# Editing a nanobody against a protein-tyrosine-phosphatase

An arginine sits on a helix of this protein-tyrosine-phosphatase from Pseudomonadota, offering a binder both a charged tip and a long stem to pack against. The starting nanobody surrounded it with acidic and hydrophobic side chains. All structures and binding outcomes here were computed, not measured.

Target sequence: MVQLPYRSVLFVCLGNICRSPLAEGVFRAVLAGEGKGGHVSIDSAGTNGYHTGEAPDRRSIRVARHHGIDISDQRCRQLTPGDFASFDLILGMDRGNMKAIAARQPAGATATAGLFNELALGEPQEIPDPYYGTDADFERVYRMVLAASKGLSRLF

Starting nanobody: QVQLAETGGGLVQPGGARTLSCAASESVSSFVFVGWYRQAPGKPRELVAEILKAGIAIYGDSLKGRFTISRDNAANTVNLQMNNLAPEDTALYYCNAERLRDLEFTEYWGQGTQVTVSS

This is the structural model for those sequences.
Amino acid sequence: MVQLPYRSVLFVCLGNICRSPLAEGVFRAVLAGEGKGGHVSIDSAGTNGYHTGEAPDRRSIRVARHHGIDISDQRCRQLTPGDFASFDLILGMDRGNMKAIAARQPAGATATAGLFNELALGEPQEIPDPYYGTDADFERVYRMVLAASKGLSRLF
Amino acid sequence: QVQLAETGGGLVQPGGARTLSCAASESVSSFVFVGWYRQAPGKPRELVAEILKAGIAIYGDSLKGRFTISRDNAANTVNLQMNNLAPEDTALYYCNAERLRDLEFTEYWGQGTQVTVSS
Repeated sequence: MVQLPYRSVLFVCLGNICRSPLAEGVFRAVLAGEGKGGHVSIDSAGTNGYHTGEAPDRRSIRVARHHGIDISDQRCRQLTPGDFASFDLILGMDRGNMKAIAARQPAGATATAGLFNELALGEPQEIPDPYYGTDADFERVYRMVLAASKGLSRLF
Repeated sequence: QVQLAETGGGLVQPGGARTLSCAASESVSSFVFVGWYRQAPGKPRELVAEILKAGIAIYGDSLKGRFTISRDNAANTVNLQMNNLAPEDTALYYCNAERLRDLEFTEYWGQGTQVTVSS
């Protein structure tokens, strides 16, 4: 088990276009605002590779930009076995993500895997997938990610 | 309105031990963060220890190994066990809690309890 403080985190959702790119950008901004960002590795990935190489969903880029965060340079990728050695934490957005993470976790992996909202805030609720939603759903996801990021920063 | 009440302060000899307790007017398990800060005269307030809702404890850098925080949900308290106390631990110790409602954090403070380590 990796000891506190953590030094690296990978955010994971299904396609790495909506939730996990937003979590990466928001958490980076939170750590920077607290003076903690200089030695922390932050990245995101998808449980599938369908969007590999694409920028985040335009709606995630827009909601982040509205809040002063630029995620447009991120590119989607799939979670790899190497990620379980490279990151202290691997955090899923929902329980489907957690099932996929567990299925990909190599024997003897050192990373701690967990549900983002639960690890950061002790809240059992998932961060919902906004893909089929409206701009209001993306704003809600942003606010949930921000709250969880503020909780998570205490572990870094 | 949430109220936090600290007890357990007082005068203590160097090398001594003390347990501080924080009682909350609402369930301590409802706070996303709860813990202890301290402020010595003329110094900024600093984190001593806190417990996250998930149960993870975090300590201030200069306090590792001497202090232990615990949460007692049945007694509805957050306790700080302080061991091997030294004059530099003399301070006003505050209970602090944060609640998350509608994705907004609200912070609460107790009035503090004085710990004085004789020189």

Numbering runs sequentially along each chain, without an antibody scheme. The arginine, target R154, formed salt bridges with binder E50 and E98 and lay against binder F33 and I58. Nearby, the binder's CDR2 loop covered target L155, while CDR3 reached across target L121 and A147 to R143 and M144. Each mutant was built from and compared with the reference, the best design up to that point.

## L100Y and E104D

With L100Y and E104D in CDR3, predicted affinity fell. Tyrosine kept leucine's contacts with target L121 and A147 and added E123, while the shorter aspartate lost a faint contact with target R143. Binder V32 also settled against target L121, but the extra packing brought no net benefit.

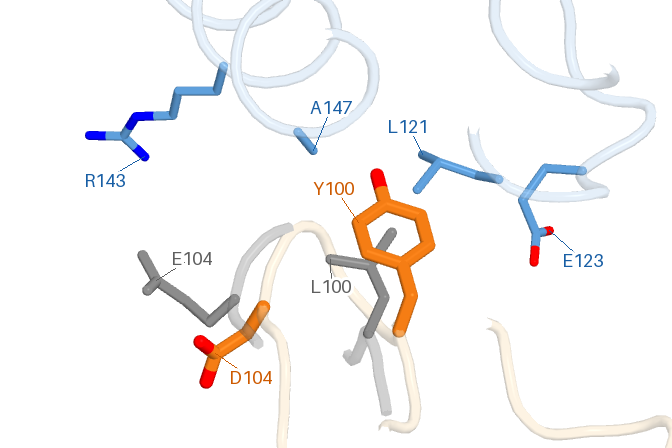
L100Y and E104D, with old side chains gray, new ones orange, and target L121, E123, R143 and A147 blue. Throughout, dashed lines are the polar contacts of just the one model drawn; only those that persist from model to model count as bonds in the text.

## A54S and L100V

A54S and L100V left predicted affinity about level, so neither was kept. In CDR2, serine skimmed target E118, L119 and G122 just as alanine had. The shorter valine lost target A147 and only grazed L121, a loss perhaps offset by binder V32 moving against that leucine.

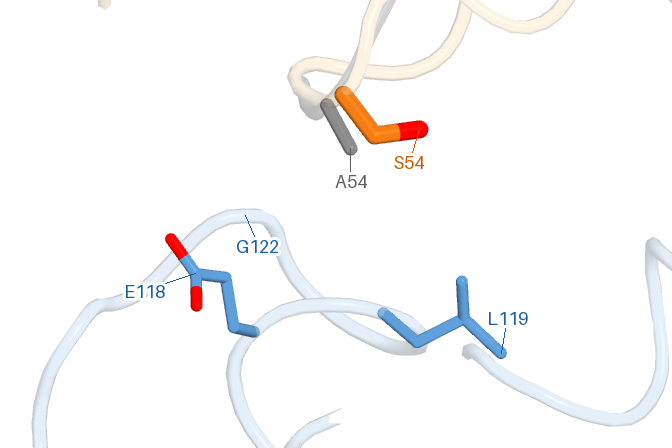
A54S beside target E118, L119 and G122.

## A57T and D102G

The predicted effect of A57T with D102G was strongly negative. Position 57 brushed target L4 either way, and position 102 had no stable partner, although binder L100 slipped off target A147. These contacts explain little. Glycine may have made CDR3 too flexible.

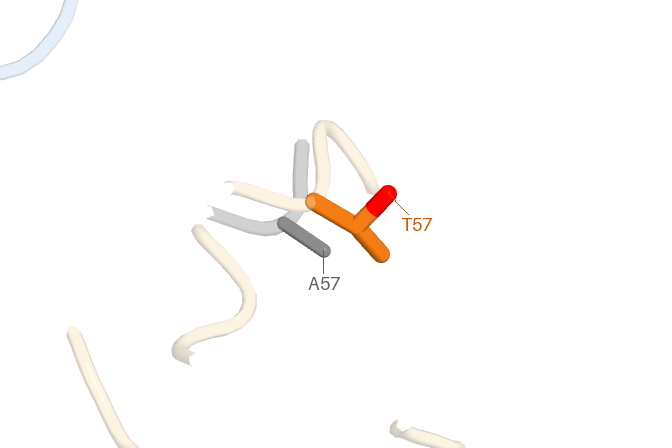
A57T, with no target residue close enough to draw.

## F31L and V32T

F31L and V32T, both in CDR1, raised predicted affinity, and this mutant became the reference. Threonine rested against target L121, which valine had only skimmed, while position 31 made no lasting contact. Elsewhere, the backbone of binder D102 gained a hydrogen bond to target R143, and binder L100 left target A147, suggesting a shift in CDR3.

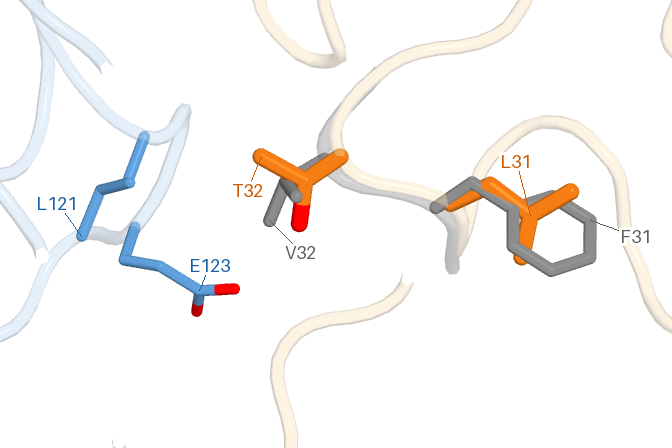
V32T and F31L with target L121 and E123.

## I56K and L103E

Predicted affinity fell sharply with I56K and L103E. Lysine gave up most of isoleucine's hydrophobic contact with target L155. Glutamate stayed against target R143 and M144, and binder E104 gained a salt bridge to that arginine, but binder T32, K53 and I58 all lost packing. Charged groups may be costly where these aliphatic side chains had sat.

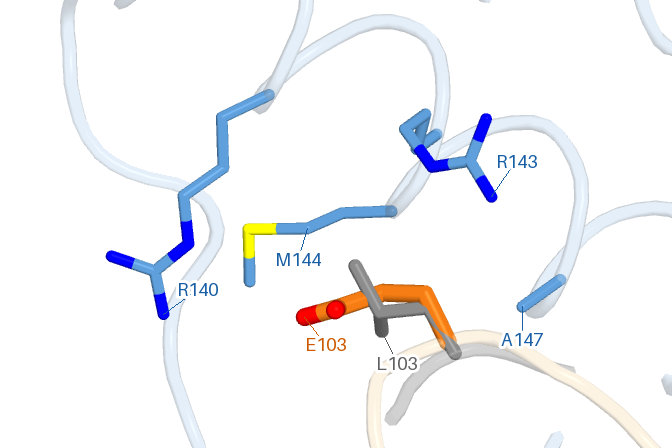
L103E among target R140, R143, M144 and A147.

## E50R, K53T and L100F

Together, E50R, K53T and L100F had a large negative predicted effect. The complex could not be modelled reliably, leaving the new contacts unknown. In the reference, binder E50 and K53 had paired with target R154 and E123, and binder L100 had touched target L121. Removing both salt bridges and facing one arginine with another is a plausible cause.

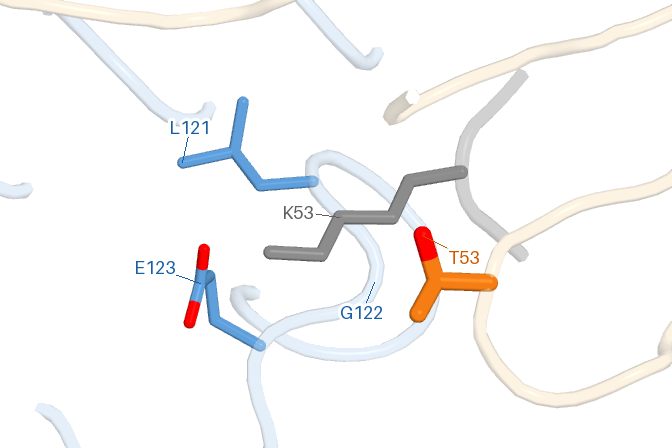
K53T near target L121, G122 and E123.

## T32V and A54S

T32V with A54S was predicted to be roughly neutral, and the reference stood. Valine loosened the contact with target L121, while serine remained at the fringe of target E118 and G122 and brushed L119. Threonine's packing alone therefore may not explain the earlier CDR1 gain.

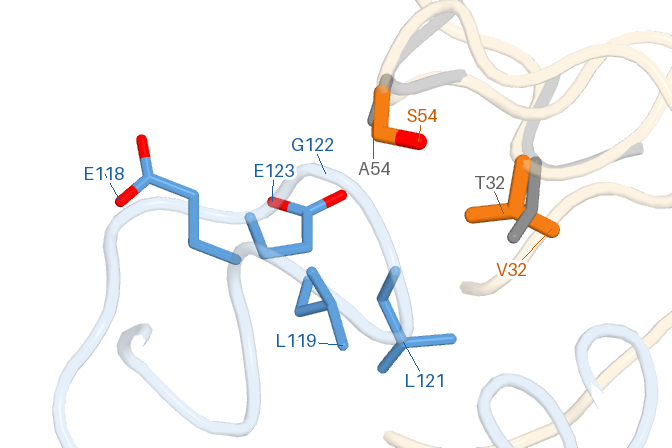
A54S and T32V with target E118, L119, L121, G122 and E123.

## L100F and D102N

L100F and D102N lowered predicted affinity. Phenylalanine extended from target L121 to E123 and A147, and binder I56 picked up target L119, but asparagine lost the backbone hydrogen bond to target R143. That loss could be responsible, though this was also another decline with an aromatic ring at position 100.

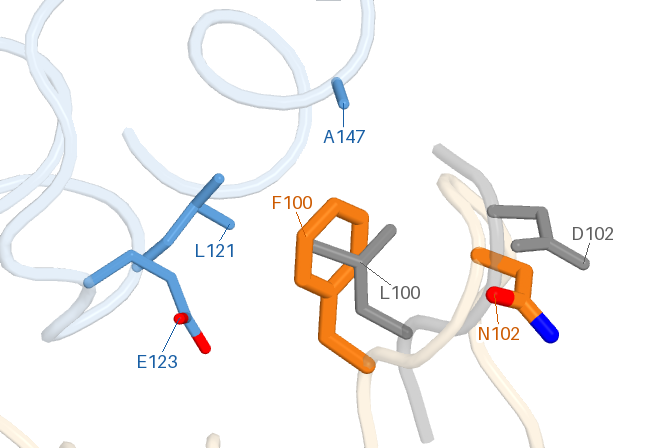
L100F and D102N with target L121, E123 and A147.

## F33V, K53E and E98P

After F33V, K53E and E98P, predicted affinity fell steeply, and no trustworthy binding arrangement emerged. The edits removed the ring lying over target G151 and R154, put a like charge opposite target E123, and eliminated a salt bridge to R154. Proline may also have distorted CDR3. Any of these could have contributed.

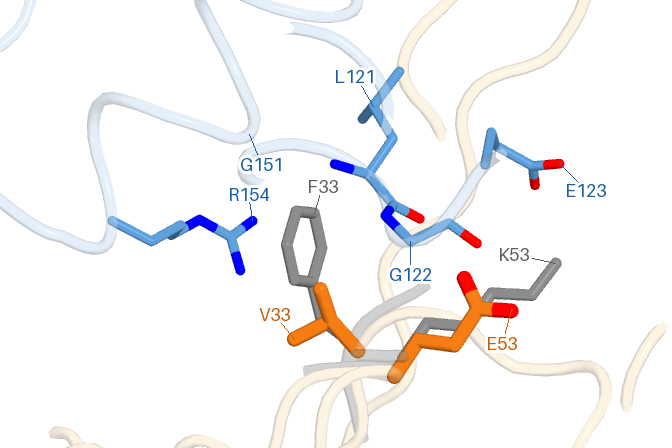
F33V and K53E laid onto the reference's pose, with target L121, G122, E123, G151 and R154.

## D102G and L103G

The CDR3 pair D102G and L103G had a strongly negative predicted effect. The hydrogen bond to target R143 disappeared, as did leucine's packing against target R143 and M144. Binder G103 merely grazed target A147, although binder L100 regained contact there. Adjacent glycines probably both loosened the loop and left target surface uncovered.

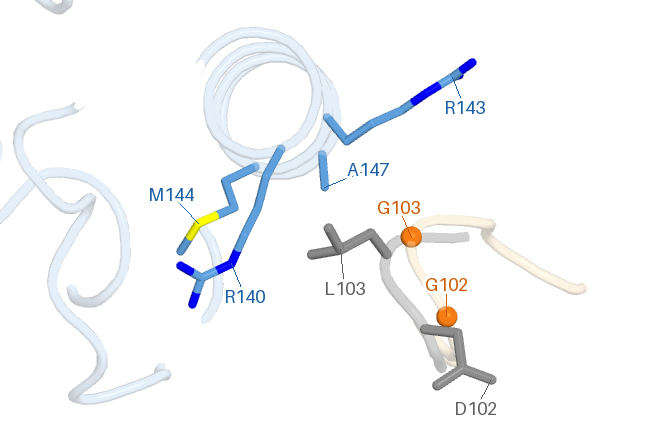
L103G and D102G with target R140, R143, M144 and A147.

## I56G and F105Y

I56G and F105Y sent predicted affinity far down, and the nanobody's placement became uncertain. Glycine removed the side chain that had covered target L155. Tyrosine added a hydroxyl to a ring nestled among target L121, A147 and K150, where a polar group might lack room or a partner.

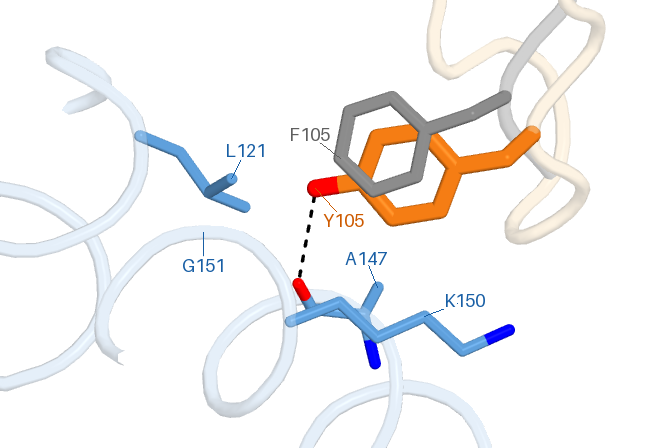
F105Y beside target L121, A147, K150 and G151.

## T32M, E50Y and I56V

For T32M, E50Y and I56V, the predicted effect was negative. Methionine maintained contact with target L121, but tyrosine could not replace the salt bridge to target R154, and valine scarcely reached target L155. Binder F33, K53 and I58 lost some packing too, consistent with a looser fit around CDR2.

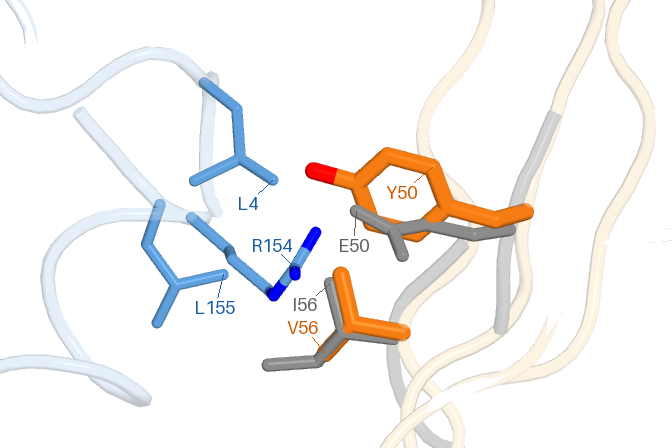
I56V and E50Y with target L4, R154 and L155.

## E98Q and L103W

Predicted affinity rose with E98Q and L103W, and both were carried forward. Tryptophan retained leucine's contacts with target R143 and M144 and spread onto N117, L121 and Q125. Glutamine gave up the salt bridge to target R154, from which binder I58 also eased away. The broad indole ring plausibly outweighed those losses, although neither edit was tested alone.

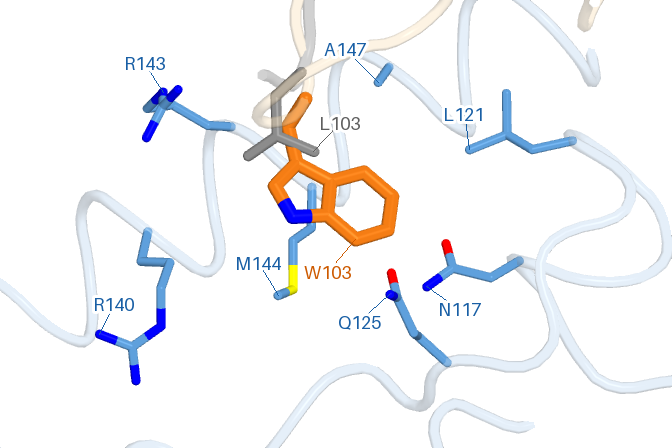
L103W among target N117, L121, Q125, R143 and M144.

## T32V, Q98E and W103L

The reversions T32V, Q98E and W103L made predicted affinity fall. Target R154 recovered its salt bridge with position 98 and its packing with binder I58. However, leucine no longer reached target N117, L121 or Q125, and valine met L121 only lightly. The restored charge pair seemed to be worth less than the lost packing.

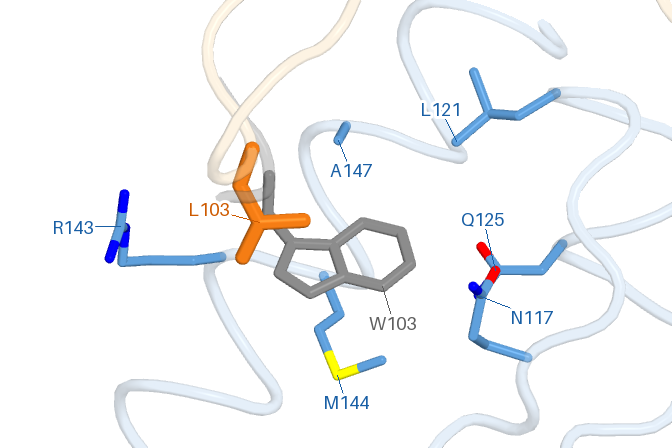
W103L with target N117, L121, Q125, R143 and M144.

## A54L, I58V and E107D

A54L, I58V and E107D had a positive predicted effect, giving a new reference. Leucine lay against target E118 and G122, which alanine had hardly reached. Position 58 stayed peripheral and position 107 had no stable partner, while binder Q98 gained a hydrogen bond to target R154. Both new interactions may have helped, but no single edit can take the credit.

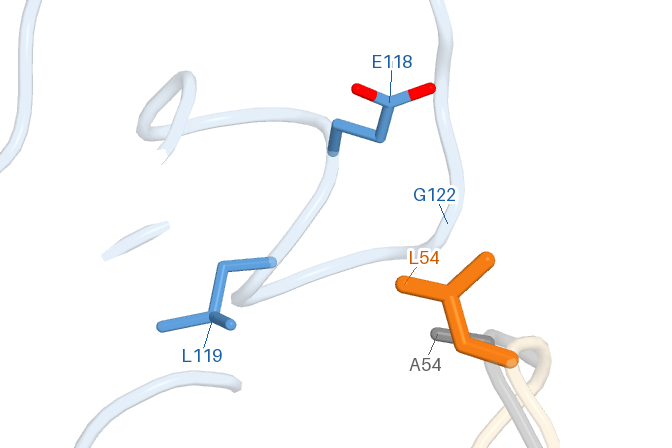
A54L beside target E118, L119 and G122.

## T32I and Q98Y

With T32I and Q98Y, predicted affinity fell. Isoleucine only skimmed target L121 and E123, and tyrosine lost glutamine's hydrogen bond to target R154. The smaller polar side chains apparently fitted this pair of positions better.

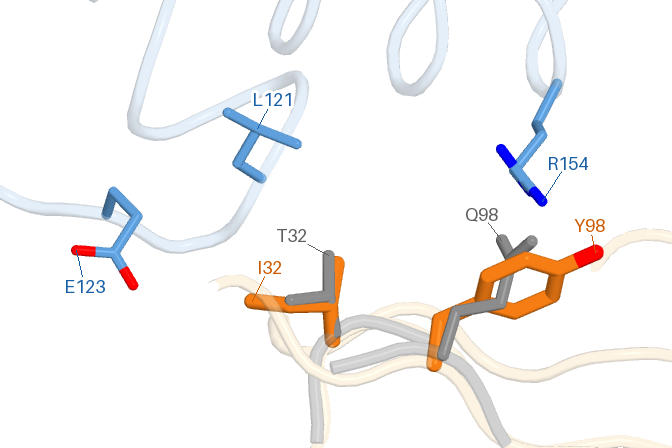
T32I and Q98Y with target L121, E123 and R154.

## The resulting design

The best design carried F31L, V32T, A54L, I58V, E98Q, L103W and E107D. Its predicted affinity was far above the starting nanobody's, and its interface was modelled with confidence.

Final sequence: QVQLAETGGGLVQPGGARTLSCAASESVSSLTFVGWYRQAPGKPRELVAEILKLGIAVYGDSLKGRFTISRDNAANTVNLQMNNLAPEDTALYYCNAQRLRDWEFTDYWGQGTQVTVSS

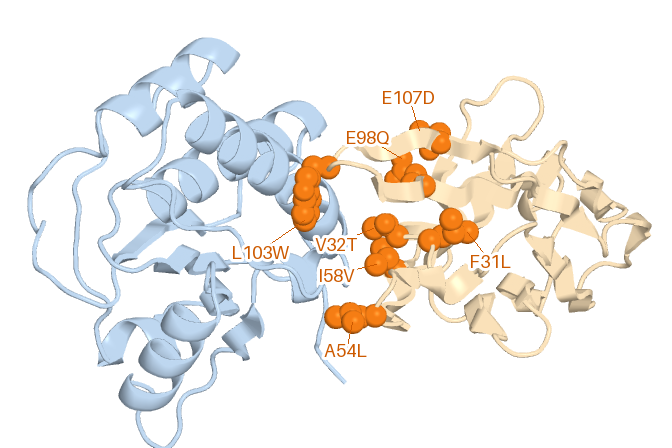
The final complex, with the target pale blue, the binder pale orange and the changed side chains as orange spheres.

## What this target wants

Around target R154, the predictions favored an acid at binder position 50, an aromatic ring at 33 and a hydrogen-bonding glutamine at 98. Along CDR2, they favored hydrophobic side chains at 52 and 56 near target L155, a lysine at 53 opposite target E123, and a leucine at 54 reaching target E118 and G122.

Target L121 was best covered by binder T32, W103 and F105, with the tryptophan extending to target R143 and M144. Binder D102 held that arginine through both a backbone hydrogen bond and a salt bridge in the final model, and binder L100 rested against target E123.

Because edits came in groups, the warnings are tentative. The predictions disfavored mutants with glycine at binder positions 56, 102 or 103, charges at 56 and 103, aromatic rings at 100, or edits that broke the salt bridges of E50 and K53.